User: The target is a reverse transcriptase zinc-binding domain-containing protein from Brassica.

Target sequence: MLLNRSPTRDRLLSWGLQTDPLCLLCNRENESRNHLFFSCTYSASVWNHFSIGLGINSPSASWDDVAHSLLSQSGSRHRNYLSIVTWQATIYDLWWERNDRLHRGNHRSPDLTIKKISSTIKNRISALTPENNPLASELIQLWFSLFPA

Starting binder: NDTLKEIIYYMLSAFEIAMKFQELLFKAGLIDEAVAYGDVGLFDFDEETDDALNSPDAEKLSPEEKKQLKKLKKEFKKQRKKAVKKMKDYLKN

All structures and binding effects here are predicted by computation, not measured.

The first round is E23D. The binder's Glu23, in helix 1, only grazes the target's Pro7, Leu12, Trp95, Arg98 and Asn99. Should I expect this swap to boost binding?

Advisor: Yes, a large boost is predicted, and E23D is carried forward. Asp23 makes no steady contact, but the binder shifts: its Phe15 now packs against the target's Trp95 and its Gln22 hydrogen-bonds to that ring, while its Met19 loses the target's Phe37. The shorter side chain may let the helix settle better around Trp95.

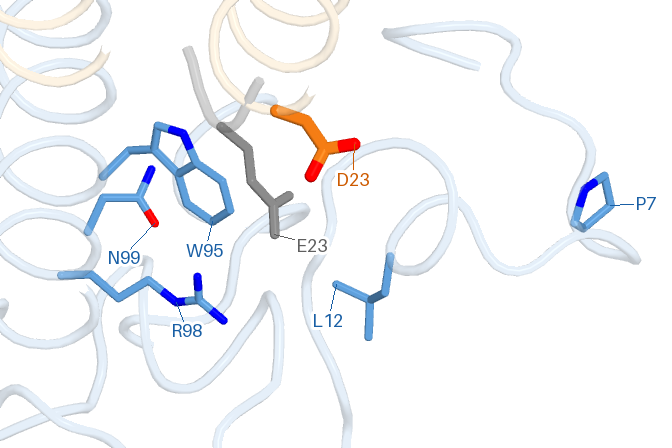
E23D near the target's Trp95, Arg98 and Asn99, with the old side chain gray, the new one orange and target residues blue. Each close-up shows one of several predicted models, with close polar atoms joined by dashes; the text counts only contacts that most of the models share.

User: Next is T3E+L4K+Y37P. The binder's Leu4 rests on the target's Ile84, while its Thr3 and Tyr37 have no steady partner. Say whether this hurts or helps predicted binding.

Advisor: It hurts. Glu3 forms a salt bridge with the target's Arg77, Lys4 hydrogen-bonds to its Asn80 and nearby backbone, and Pro37 meets its Trp96. But the binder moves, and its Ile31 and Val35 lose the target's Arg104. Proline may distort helix 2, though no swap is tested alone.

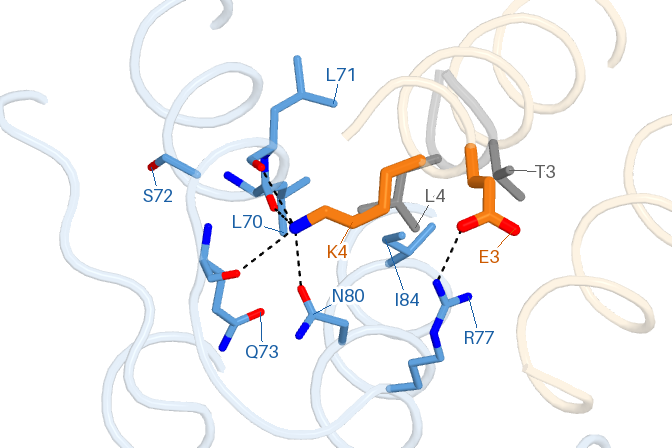
T3E+L4K beside the target's Leu71, Arg77, Asn80 and Ile84.

User: The binder's Asp39, in helix 2, lies against the target's Trp96 and forms a salt bridge with its Lys116. If I introduce D39T, does predicted binding go down?

Advisor: No, it holds steady, and the swap is not kept. Thr39 gives up the salt bridge but packs against the target's Asp93, Trp96 and Lys116, which may compensate.

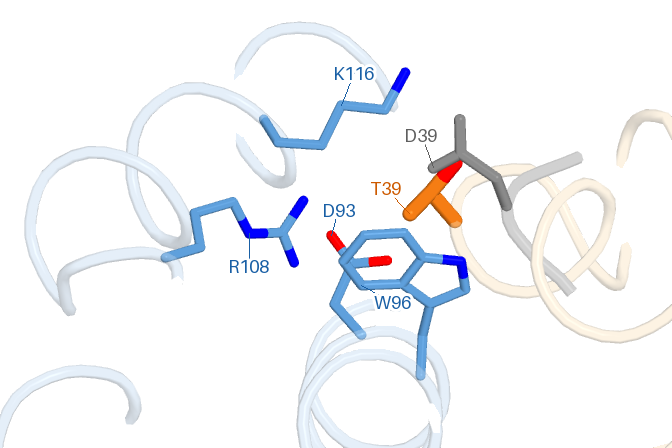
D39T with the target's Asp93, Trp96 and Lys116.

User: The binder's Val84, in helix 4, has no steady target contact. Should I expect V84L to boost binding?

Advisor: No, expect a steep decline. Leu84 finds no partner either, yet the binder shifts, and its Phe15 packing and Gln22 hydrogen bond with the target's Trp95 disappear. The longer side chain may disturb how the binder's helices fit together.

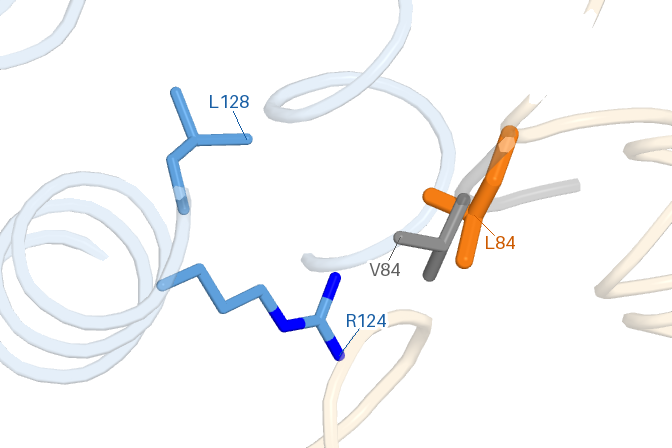
V84L near the target's Arg124 and Leu128.

User: In M11H+G41L+D46V, the binder's Met11 starts out against the target's Ile84 and Gln88. In the binder's loop, Gly41 brushes the target's Tyr92 and Asp46 has no steady contact. Does this hurt or help in the prediction?

Advisor: It hurts badly. No reliable bound arrangement emerges, so there are no new contacts to read. Histidine may fit poorly in methionine's place, or the loop may need glycine's flexibility, but the effects cannot be separated.

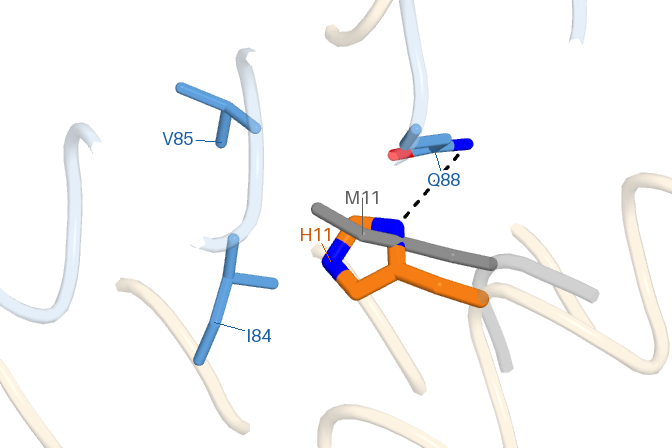
M11H beside the target's Ile84, Val85 and Gln88.

User: The binder's Phe15, in helix 1, sits against the target's Ile91, Tyr92 and Trp95. So with F15K, does predicted binding go down?

Advisor: Yes, it drops sharply. Lys15 hydrogen-bonds to the target's Gln88 instead, and as the binder shifts, its Ile8, Leu12 and Met19 lose the target's Trp87, Trp63 and Trp95, respectively. A charge probably suits this hydrophobic patch poorly.

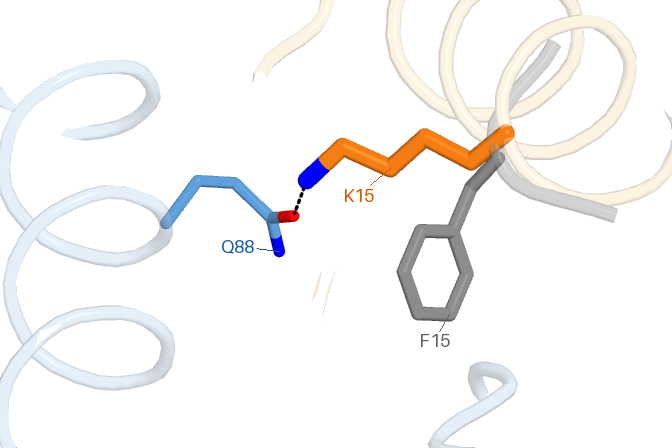
F15K and the target's Gln88, with the old binder laid onto the new pose.

User: Back at the binder's Val84, which lacks a steady partner, should I expect V84E to boost binding?

Advisor: No, expect a decline. Glu84 gains a salt bridge with the target's Arg124, but the binder moves and its Val35 loses the target's Trp96 and Arg104. Both leucine and glutamate shift the pose, suggesting that compact valine helps position the binder.

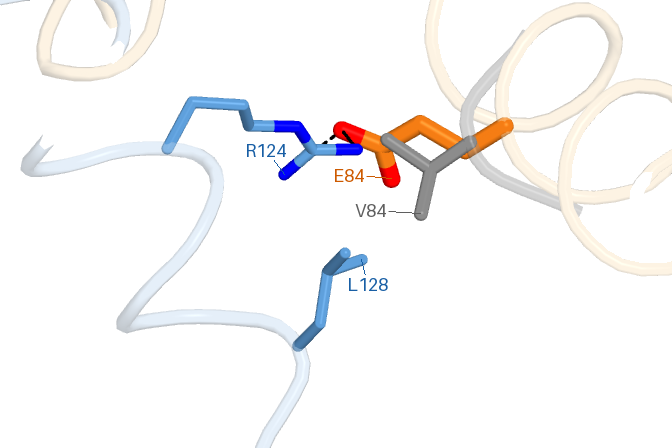
V84E near the target's Arg124 and Leu128.

User: The binder's Lys5, early in helix 1, leans on the target's Leu71. Say whether K5F hurts or helps predicted binding.

Advisor: It hurts. Phe5 keeps Leu71 and adds the target's Met1, but the binder shifts and its Phe15 comes off the target's Trp95. Extra packing at this end of the helix seems to cost a better fit farther along.

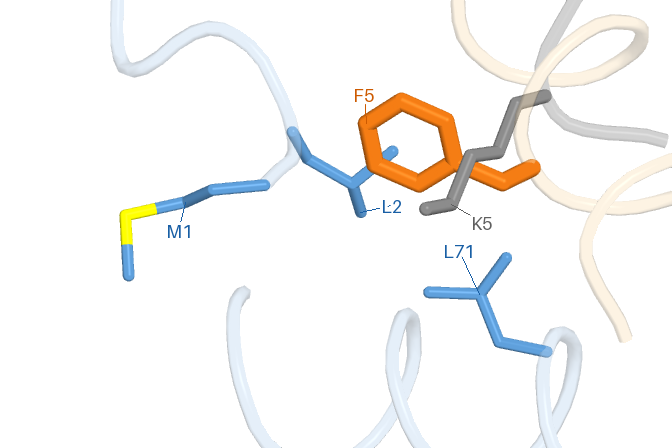
K5F with the target's Met1, Leu2 and Leu71.

User: The binder's Ala18 touches the target's Tyr92, its Phe26 the target's Asn99 and His103, and its Leu42 the target's Gln88. If I introduce A18Q+F26H+L42I, does predicted binding go down?

Advisor: Yes, it drops. Gln18 and His26 hydrogen-bond to the target's Tyr92 and His103, respectively, and Ile42 adds packing on Tyr92, but His26 lacks the old contact with Asn99. The polar groups may not repay the cost of shedding water, though no single swap can be blamed.

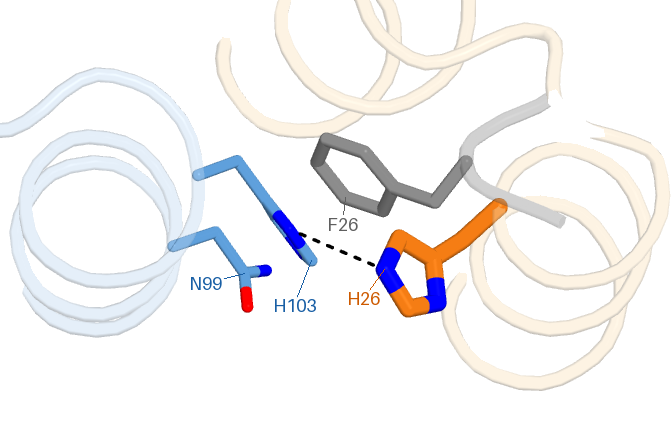
F26H beside the target's Asn99 and His103.

User: The binder's Val35, in helix 2, packs against the target's Trp96 and Arg104. Should I expect V35H to boost binding?

Advisor: No, expect essentially no change, so valine stays. His35 keeps both partners, reaches the target's Asn99 and hydrogen-bonds to the backbone of its Asp100. This largely polar surface apparently accepts either side chain.

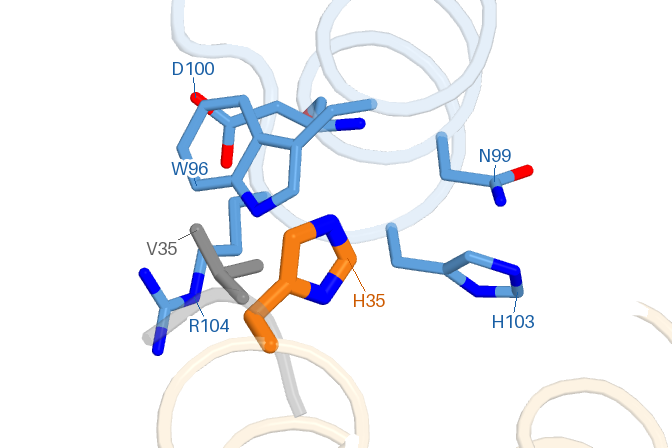
V35H among the target's Trp96, Asn99, Asp100 and Arg104.

User: Now take M11Q+L12K+K88M. The binder's Met11 contacts the target's Ile84 and Gln88, its Leu12 the target's Leu3, Trp63 and Trp87, and its Lys88 just skims the target's Glu131. Is this predicted to hurt or help?

Advisor: It hurts severely, leaving no dependable model of the complex. Putting polar and charged groups on the hydrophobic face of helix 1 is a plausible cause, although the swaps are not tested separately.

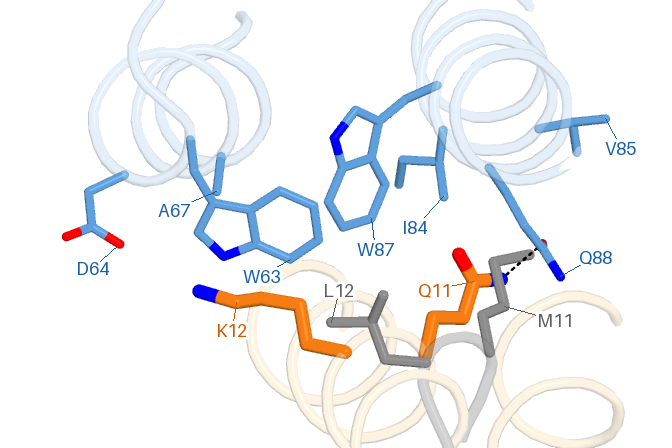
M11Q+L12K facing the target's Trp63, Ile84, Trp87 and Gln88.

User: The binder's Asp32, in helix 2, forms a salt bridge with the target's Arg104. So if I introduce D32W, does predicted binding go down?

Advisor: Yes, it drops a long way. Trp32 finds no steady contact, the binder shifts, and its Val35 leaves the target's Trp96. The charge pair may have helped hold helix 2 in place, or tryptophan may simply be too bulky.

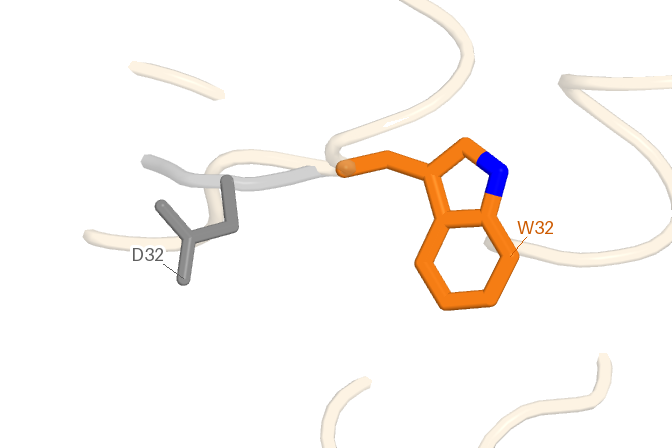
D32W, with the old binder laid onto the new pose and no target residue close enough to draw.

User: The binder's Phe43, in the loop after helix 2, packs against the target's Val85 and Arg124. Should I expect F43M to boost binding?

Advisor: No, expect a large decline. Met43 loses Val85 and only grazes Arg124. A broad, rigid ring probably fills this spot and lies along the arginine better than a flexible chain can.

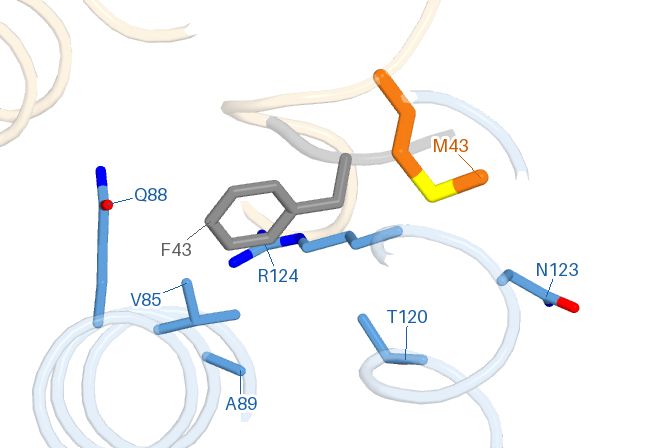
F43M near the target's Val85, Ala89, Thr120 and Arg124.

User: Next is F15L+V40I+L42I. The binder's Phe15 touches the target's Ile91, Tyr92 and Trp95, its Leu42 touches the target's Gln88, and its Val40 has no steady partner. Say whether this hurts or helps predicted binding.

Advisor: It helps, and all three swaps join E23D in the best design so far. Leu15 packs against the target's Gln88, Ile91 and Tyr92, while both isoleucines just brush its Arg124. The binder shifts, bringing its Met19 onto the target's Ile91 and its Gln22 against Tyr92 and Trp95. Leucine, unlike lysine, keeps position 15 hydrophobic and may allow a closer fit, but the credit belongs to the set.

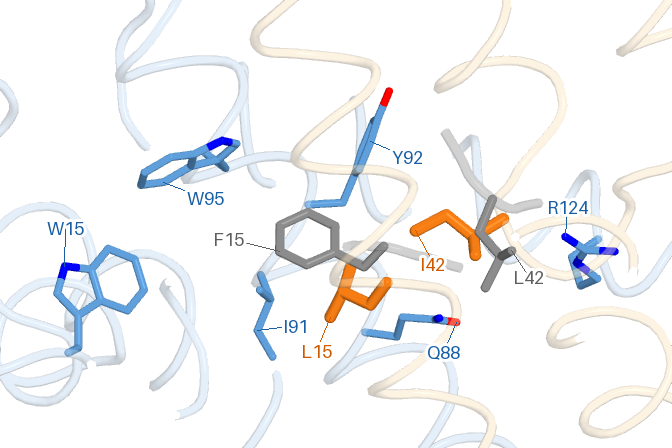
F15L+L42I with the target's Gln88, Ile91, Tyr92 and Arg124.

User: The binder's Glu16, in helix 1, only skims the target's Arg11 and Leu12. If I introduce E16M, does predicted binding go down?

Advisor: No, it holds steady, and glutamate stays. Met16 makes no lasting contact, so little seems to be gained or lost at this edge of the interface.

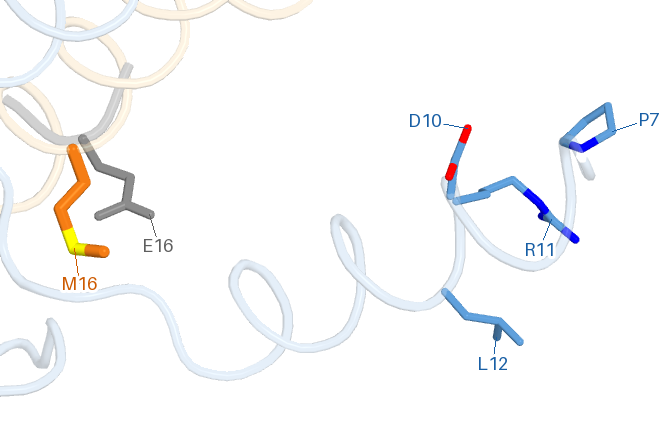
E16M near the target's Arg11 and Leu12.

User: The binder's Tyr9, also in helix 1, rests on the target's Leu3. Should I expect Y9F to boost binding?

Advisor: No, expect about the same result, so tyrosine stays. Phe9 has no steady partner, which suggests that neither the hydroxyl nor the Leu3 contact contributes much.

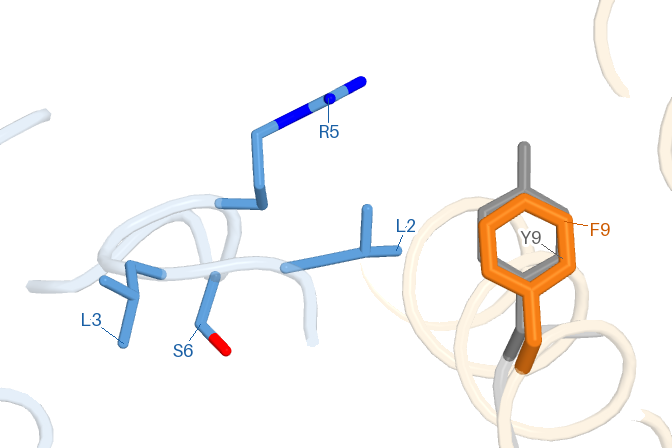
Y9F near the target's Leu3, Arg5 and Ser6.

User: The binder's Ile31, in helix 2, packs against the target's Trp96 and Arg104. Does I31F hurt or help predicted binding?

Advisor: It helps, and the swap is kept. Phe31 lies against the target's His103 and Arg104, and the backbone of the binder's Ala34 gains a hydrogen bond to the target's Trp96. An aromatic ring likely suits the flat faces of histidine and arginine.

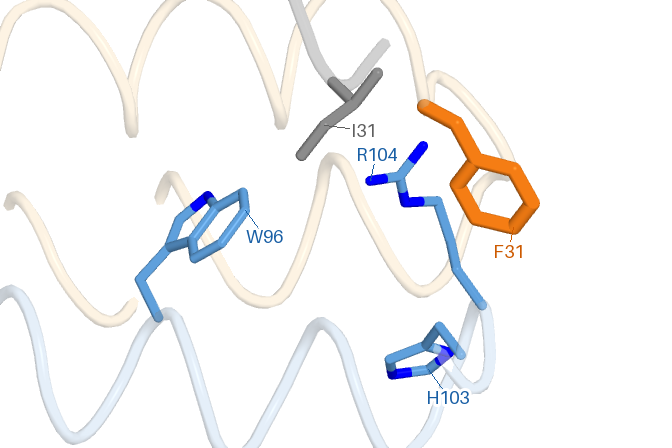
I31F beside the target's Trp96, His103 and Arg104.

User: Which design is best overall, and what does this target want?

Advisor: The best carries F15L+E23D+I31F+V40I+L42I and is predicted to bind far better than the start.

Final binder: NDTLKEIIYYMLSALEIAMKFQDLLFKAGLFDEAVAYGDIGIFDFDEETDDALNSPDAEKLSPEEKKQLKKLKKEFKKQRKKAVKKMKDYLKN

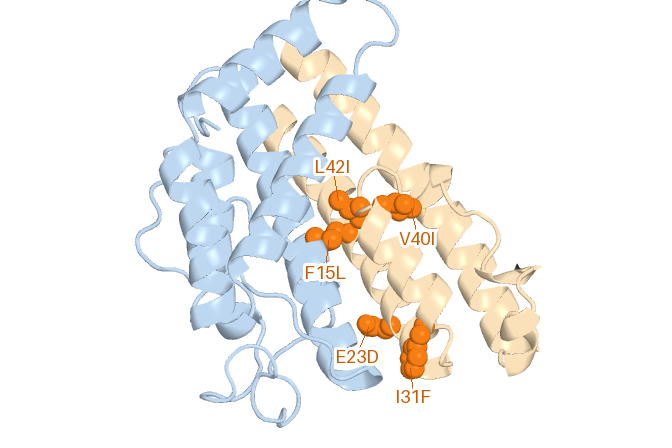
The whole final complex, with the target pale blue, the binder pale orange and side chains that differ from the start as orange spheres.

The predictions favor a hydrophobic face on helix 1, with the binder's Ile8, Met11, Leu12, Leu15 and Met19 covering the target's Trp63, Ile84, Trp87, Ile91, Tyr92 and Trp95. Beside it, the binder's Gln22 and short Asp23 supply hydrogen bonds, with Asp23 reaching the target's Trp95 and Asn99 in the final model.

They also favor aromatic rings at binder positions 26 and 31, around the target's His103, and at 43, against its Val85 and Arg124, along with aspartate at binder position 32 and compact valine at 84. Binder positions 9, 16, 35 and 39 tolerate the swaps tried.

The models argue against charge on the hydrophobic face, bulky rings at binder positions 5 and 32, and longer side chains at 84. A new salt bridge or hydrogen bond is no predicted gain when it comes with a poorer fit around the target's Trp95, Trp96 and Arg104.